# Designing a nanobody against a phasin family protein

The target is a phasin family protein from Desulfuromonadaceae: MQEENEPKTEKKSNIEEMWNTALKTTQDTVKSLVRPATCYVQAAQKKIELTILSRKIAMAQSDLGKRIDQARDNQVANVFEDAEVKAALETLDPLKKTAAKLKEEIDNLQNQVCPAPPEDNEPKA

The starting nanobody is: QVQLQESGGGLVQAGGSLRLSCAASGNPQIIRSAGWYRQAPGKEREFVAAIIGEDFPEYADSVKGRFTISRDNAKNTVYLQMNSLKPEDTAVYYCASLYNGYWGQGTQVTVSS

This is the structural model for those sequences.
Amino acid sequence: MQEENEPKTEKKSNIEEMWNTALKTTQDTVKSLVRPATCYVQAAQKKIELTILSRKIAMAQSDLGKRIDQARDNQVANVFEDAEVKAALETLDPLKKTAAKLKEEIDNLQNQVCPAPPEDNEPKA
Amino acid sequence: QVQLQESGGGLVQAGGSLRLSCAASGNPQIIRSAGWYRQAPGKEREFVAAIIGEDFPEYADSVKGRFTISRDNAKNTVYLQMNSLKPEDTAVYYCASLYNGYWGQGTQVTVSS
Repeated sequence: MQEENEPKTEKKSNIEEMWNTALKTTQDTVKSLVRPATCYVQAAQKKIELTILSRKIAMAQSDLGKRIDQARDNQVANVFEDAEVKAALETLDPLKKTAAKLKEEIDNLQNQVCPAPPEDNEPKA
Repeated sequence: QVQLQESGGGLVQAGGSLRLSCAASGNPQIIRSAGWYRQAPGKEREFVAAIIGEDFPEYADSVKGRFTISRDNAKNTVYLQMNSLKPEDTAVYYCASLYNGYWGQGTQVTVSS
């Protein structure tokens, strides 16, 4: 369990490895006759989703940087009015909003919003 | 009780295609994150593909570009479309879900030369 910042290094967070680990942990819990807490499964799923989404965000940020550089090379007076820059922002902005929401949901699960076995239905509270 | 059931395996010539199905019963969350593994005789079970969350597929390098994982929420089913099949794809294919970790019983895929 590392700090919340993703490392900047090129060491890959292998989504396959995260998937295999999450599945193994779930299977081992079931074999021990302890039902996996829904909070664990939900947190594992959301962490994998956030890792995938972070990769998509990095790619979209790279595309945005390329479009800004091209607009500057084409002597566009305001690069943020360039059509390709605007399109790249329209791709990037919703991804960032989704990632922020997902990170908040993970934080809620890690702060034990899901107490011991669910007694009362789990409304979004 | 069984919550995942694989089907769609069979014998096919190299270069051919098959579509595997993994049908879940009960909780719709079962297929929210589900994947495929395979095991050839004398080898360890290996990851093939998974679909995670809303629609994020992930593939093993050996199947990228040939296999496509998809999910039909209305049918509570995950599919694995396998194209350009090779003899080394011969294996029993298993479906699994992060939700409860159960394996299905597996479906045999045999690719002849």

The site is largely helical. The nanobody starts against the target's Trp19 and Leu23 and reaches a second stretch from Gln45 to Lys56. Numbering runs sequentially along each chain, not by an antibody scheme, and replacements always refer to the binder. All structures and binding effects here are computed, not measured.

## Variant 1

Relative to the starting design, would A34V with F56I be expected to raise or lower binding?

Prediction: Raise it, by a large margin.

In CDR1, Val34 only grazes target Trp19, as alanine did. In CDR2, Ile56 keeps phenylalanine's contact with target Lys56 but leaves target Ile52. Binder Ser33 shifts its hydrogen bond from target Gln45 to Glu49, so the loops may settle differently, though the contacts do not explain so large a gain. Both replacements carry forward.

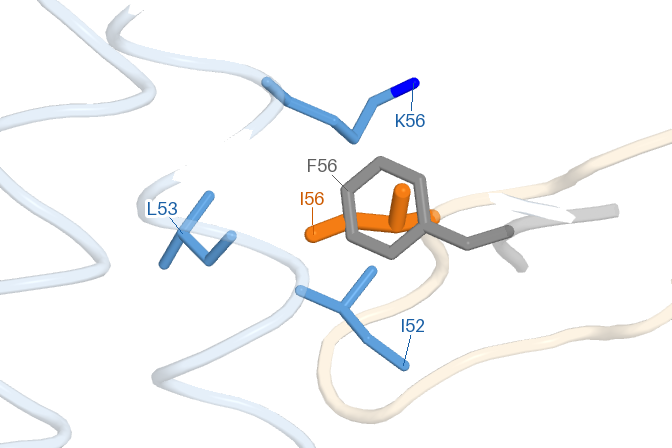
F56I beside target Ile52, Leu53 and Lys56, with the old side chain gray, the new one orange and target residues blue. The close-ups each come from a single predicted structure, whose polar contacts are dashed; the discussion ignores those that don't recur across predictions.

## Variant 2

Which binds more tightly, the G53A and S97G variant or the best design so far?

Prediction: The best design so far, by a wide margin.

Binder Gly53 (CDR2) and Ser97 (CDR3) only brush target Glu49 and Leu23, respectively, yet the variant has no reliable pose. Adding or removing glycine changes backbone freedom, so loop shape may be responsible.

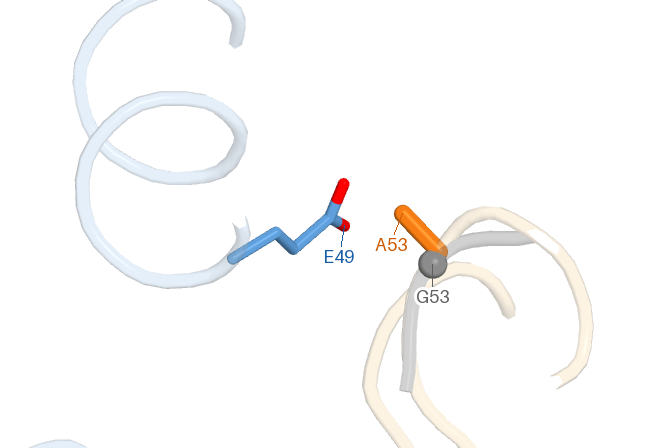
G53A near target Glu49, overlaid on the earlier pose.

## Variant 3

Is the variant with R32Y and Y102I a stronger binder?

Prediction: No, it is weaker.

Tyr32 in CDR1 rests on target Gln45, giving up arginine's salt bridge to target Glu49 along with its like-charge approach to Lys46. In CDR3, Ile102 loses tyrosine's contact with target Val30. The lost attractions plausibly outweigh the relief from repulsion.

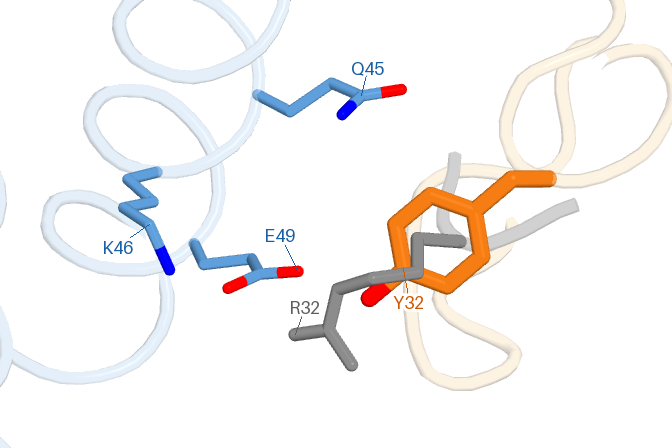
R32Y with target Gln45, Lys46 and Glu49.

## Variant 4

Does E58I with Y102H weaken or strengthen binding?

Prediction: It weakens binding greatly.

Binder Glu58 in CDR2 lies against target Ile15 and pairs with target Lys56, a salt bridge isoleucine cannot make. Histidine may also cover target Val30 less well than binder Tyr102. No dependable pose emerges to test either idea.

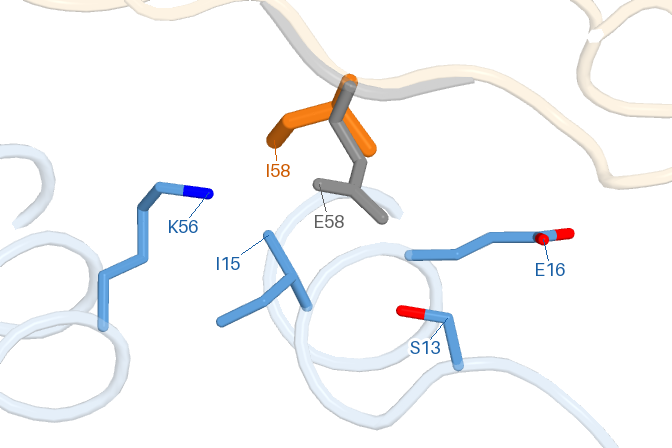
E58I near target Ile15, Glu16 and Lys56, overlaid on the earlier pose.

## Variant 5

Does the variant with I52L and E58D outperform the best design so far?

Prediction: Yes, it does.

In CDR2, Leu52 keeps isoleucine's contacts with target Trp19, Glu49 and Ile52, and adds Leu53. Asp58 retains the Ile15 contact and Lys56 salt bridge, and now packs against and hydrogen-bonds to Trp19. Differently branched leucine and the shorter acid seem to fit more closely, though their contributions cannot be separated. Both carry forward, joining Val34 and Ile56.

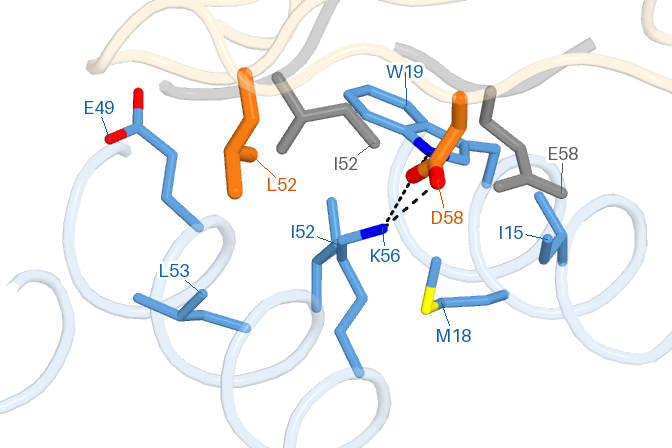
I52L and E58D among target Ile15, Trp19, Glu49, Ile52, Leu53 and Lys56.

## Variant 6

Would I56W with Y99Q be expected to raise or lower binding?

Prediction: Lower it, sharply.

Binder Ile56 now sits against target Leu95 and Thr98, while Tyr99 in CDR3 lies on target Val41 and Gln45. Tryptophan may crowd the first patch, and glutamine offers no ring to cover the second. The variant finds no convincing pose.

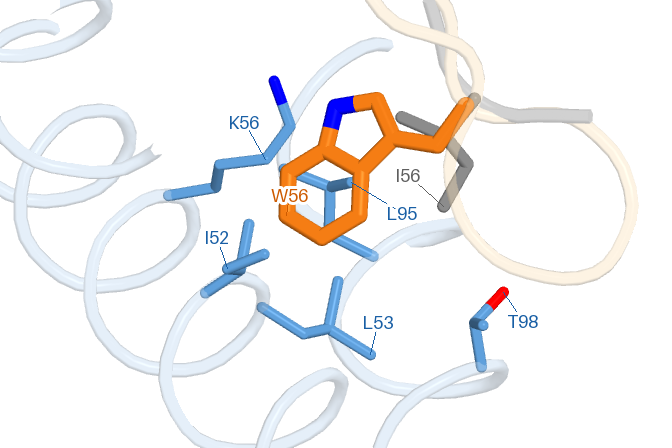
I56W near target Lys56, Leu95 and Thr98, overlaid on the earlier pose.

## Variant 7

Which binds more tightly, the L52M and A96R variant or the best design so far?

Prediction: The best design so far, by a long way.

Binder Leu52 nestles among target Trp19, Ile52 and Leu53, and Ala96 in CDR3 meets target Leu23. The variant's placement is uncertain. Methionine is more flexible than leucine, and arginine brings bulk and charge to a nonpolar contact, so either could be costly.

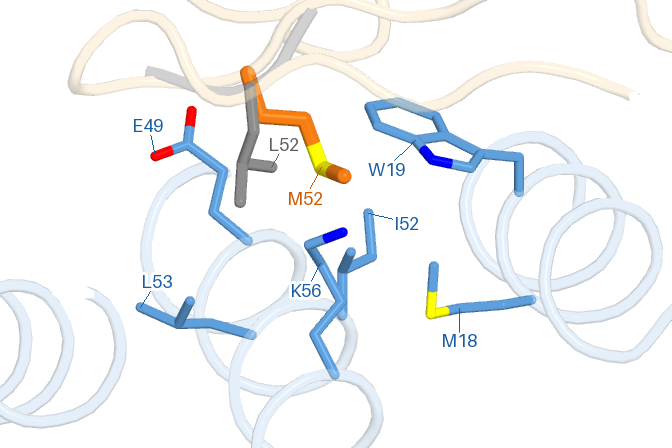
L52M near target Trp19, Ile52 and Leu53, overlaid on the earlier pose.

## Variant 8

Is the variant with L98N and Y99T a stronger binder?

Prediction: No, it is much weaker.

Binder Leu98 covers target Trp19 and Ala22, and its backbone hydrogen-bonds to Thr26. Turning it and neighbouring Tyr99 into small polar residues probably strips CDR3 of useful packing surface. No reliable pose results.

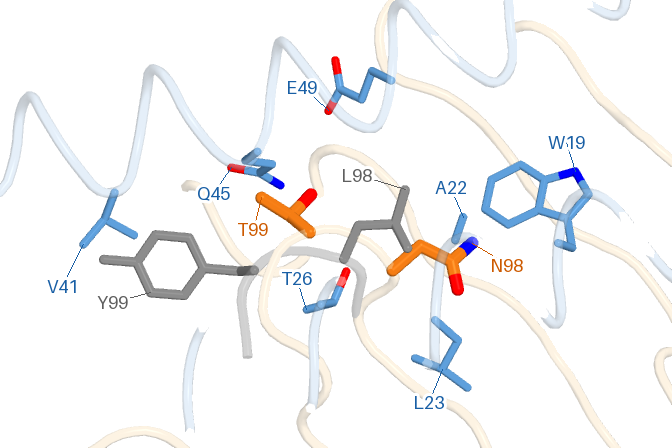
L98N and Y99T near target Trp19, Ala22, Val41 and Gln45, overlaid on the earlier pose.

## Variant 9

Does I56F with Y99H weaken or strengthen binding?

Prediction: It weakens binding severely.

Restoring the original phenylalanine puts a ring where binder Ile56 meets target Leu95 and Thr98. Histidine keeps a ring at position 99, but a smaller, more polar one. Without a trustworthy pose, neither can be singled out.

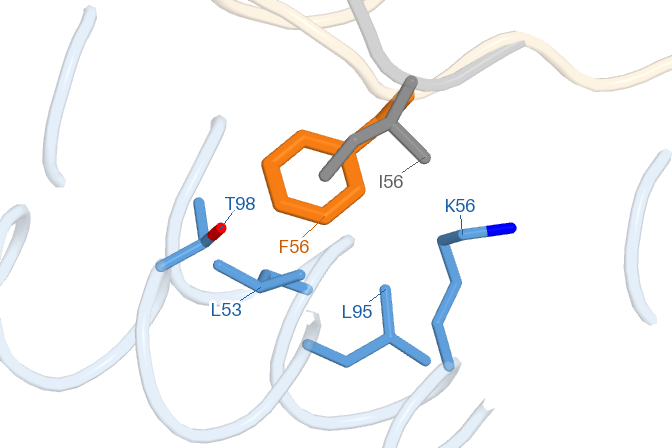
I56F near target Leu95 and Thr98, overlaid on the earlier pose.

## Variant 10

Does the variant with L52T and L98F outperform the best design so far?

Prediction: No, it falls far short.

Phe98 keeps leucine's contacts and adds target Leu23. Thr52, however, holds only target Trp19, losing Glu49, Ile52 and Leu53, and binder Arg32 loses a salt bridge to target Glu105. Threonine may be too small, although phenylalanine could also shift the fit.

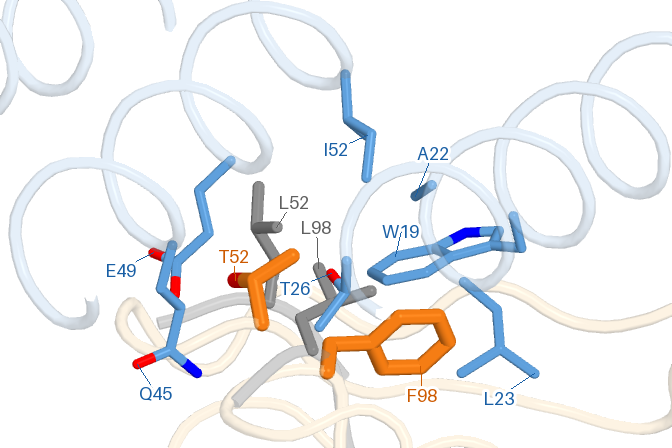
L52T and L98F with target Trp19, Ala22, Leu23, Glu49 and Ile52.

## Variant 11

Would L98G with G101I be expected to raise or lower binding?

Prediction: Lower it, substantially.

Glycine removes the side chain that covers target Trp19 and Ala22. Isoleucine adds bulk where the backbone of binder Gly101 hydrogen-bonds to target Gln27. Both could distort CDR3, and the pose is too uncertain to interpret.

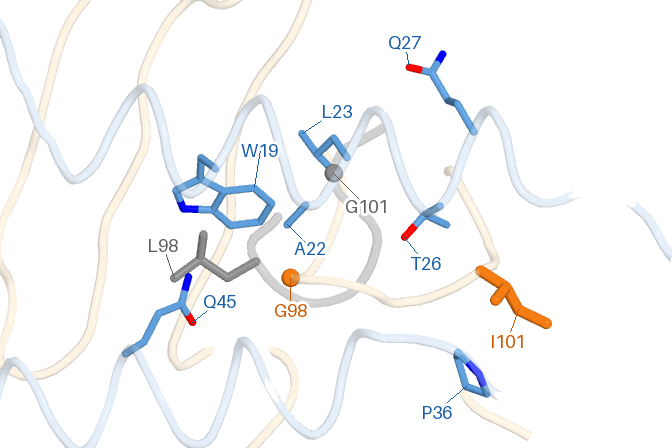
L98G and G101I with target Trp19, Ala22, Thr26 and Gln27.

## Variant 12

Which binds more tightly, the N100D and G101L variant or the best design so far?

Prediction: The best design so far, by a large margin.

In CDR3, Asp100 loses asparagine's faint contact with target Thr26 and Val30. Leu101 packs against Thr26, Gln27 and Val30, but glycine's backbone hydrogen bond disappears, as does the one from binder Gln29 to target Gln45. The added packing apparently cannot compensate.

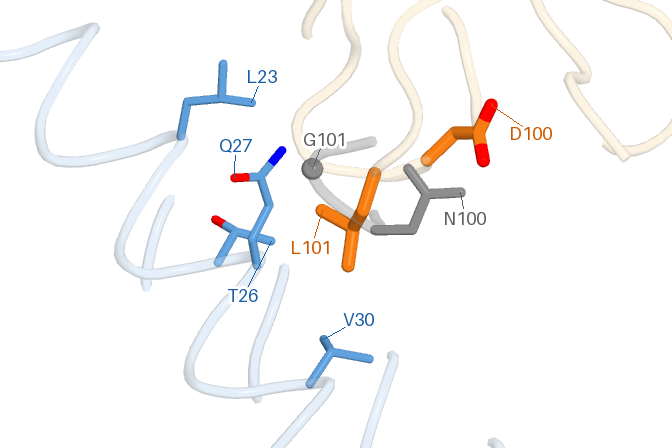
N100D and G101L with target Thr26, Gln27 and Val30.

## Variant 13

Is the variant with S33Y and A96G a stronger binder?

Prediction: No, it is far weaker.

Binder Ser33 in CDR1 hydrogen-bonds to target Glu49, where tyrosine may be too long. Glycine removes the methyl group with which Ala96 meets target Leu23. The variant has no well-defined placement.

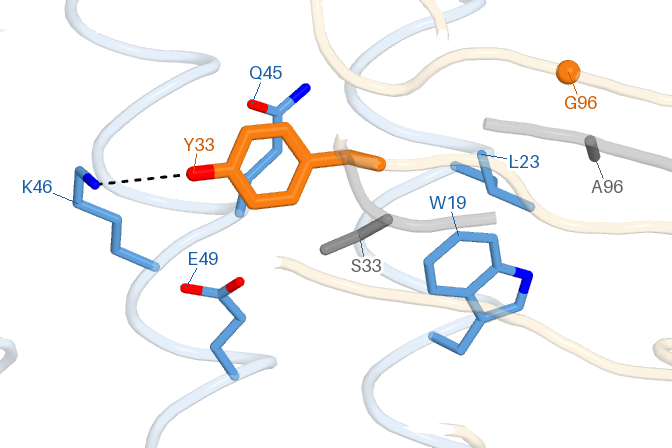
S33Y and A96G with target Trp19, Leu23 and Glu49.

## Variant 14

Does I51L with D58T weaken or strengthen binding?

Prediction: It weakens binding a great deal.

Binder Ile51 in CDR2 scarcely reaches target Trp19, whereas Asp58 hydrogen-bonds to it and pairs with target Lys56. No dependable pose emerges. Losing the charge is a plausible cause, consistent with the E58I variant, though neither tests it alone.

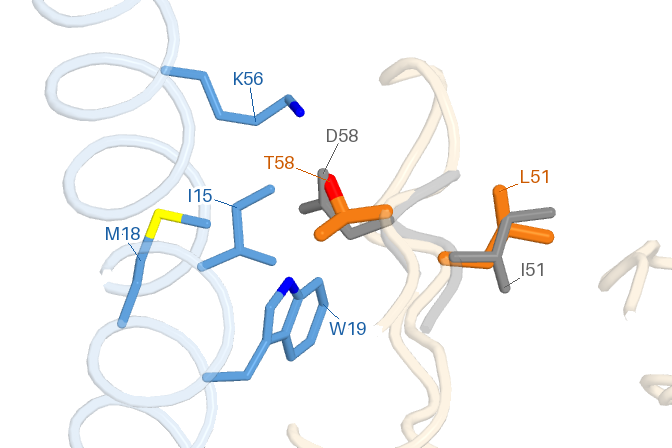
I51L and D58T near target Ile15, Trp19 and Lys56, overlaid on the earlier pose.

## Variant 15

Does the variant with E54I and G101V outperform the best design so far?

Prediction: No, it does much worse.

In CDR2, Ile54 only grazes target Thr98 and forfeits glutamate's salt bridge to target Lys101, though it avoids repulsion from Glu105. Val101 contacts target Gln27, Val30 and Lys31 but loses the backbone hydrogen bond. Every side chain tried at binder position 101 accompanies a large decline, suggesting that the loop needs glycine.

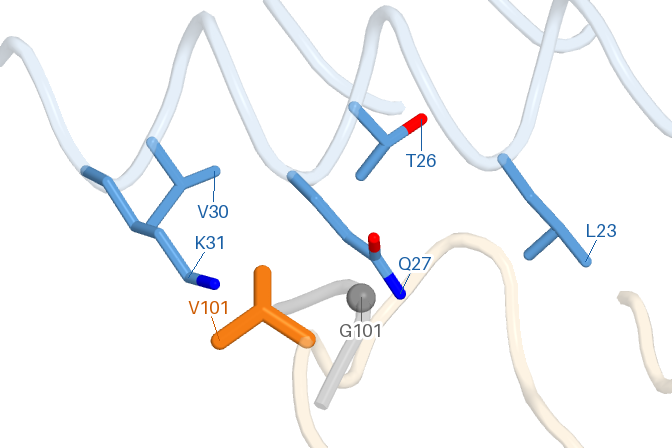
G101V with target Gln27, Val30 and Lys31.

## Variant 16

Would Q29T with Y99M be expected to raise or lower binding?

Prediction: Lower it, considerably.

Binder Gln29 in CDR1 bonds to target Gln45 through its backbone, which branched threonine might reposition. Methionine lacks the flat face that Tyr99 lays on target Val41 and Gln45. The variant has no reliable pose, so both explanations remain tentative.

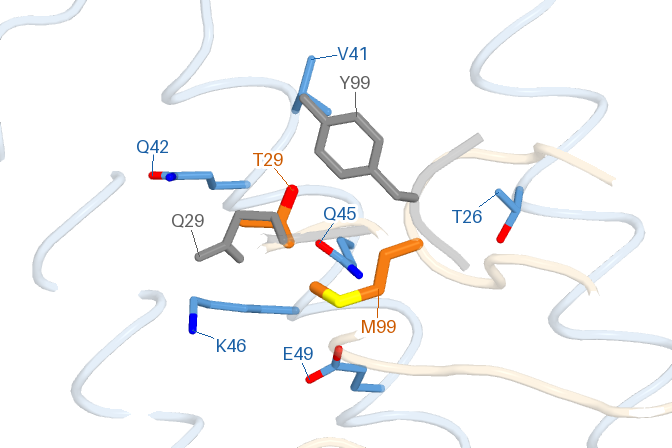
Q29T and Y99M near target Val41, Gln42 and Gln45, overlaid on the earlier pose.

## What this target wants

The best design overall is variant 5, carrying A34V, I52L, F56I and E58D: QVQLQESGGGLVQAGGSLRLSCAASGNPQIIRSVGWYRQAPGKEREFVAAILGEDIPDYADSVKGRFTISRDNAKNTVYLQMNSLKPEDTAVYYCASLYNGYWGQGTQVTVSS

It is predicted to bind far better than the start, with moderate confidence in its interface.

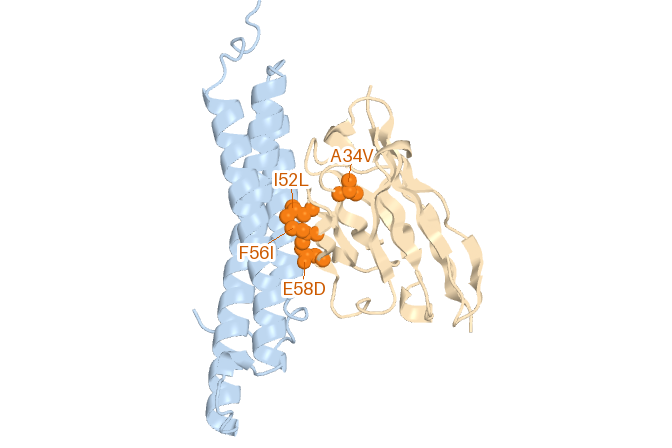
The final complex, with the target pale blue, the binder pale orange and side chains that differ from the start as orange spheres.

The predictions favor close nonpolar packing around target Trp19 and Leu23, supplied by binder Leu52, Leu98, Ala50 and Ala96 together with framework Tyr37, Phe47 and Trp103. Further out, they favor compact Ile56 against target Leu95 and Thr98, and aromatic Tyr99 and Tyr102 against target Val41 and Val30, respectively.

They also favor matched polar partners: binder Asp58 for target Lys56 and Trp19, binder Glu54 for target Lys101, and binder Arg32 and Ser33 for target Glu49.

Because replacements come in pairs, each preference is an inference. With that caution, the predictions favor keeping glycine at binder positions 53 and 101, and avoiding bulk at 33, 56 and 96, small or polar substitutes at 52, 98 and 99, and loss of charge at 32, 54 and 58.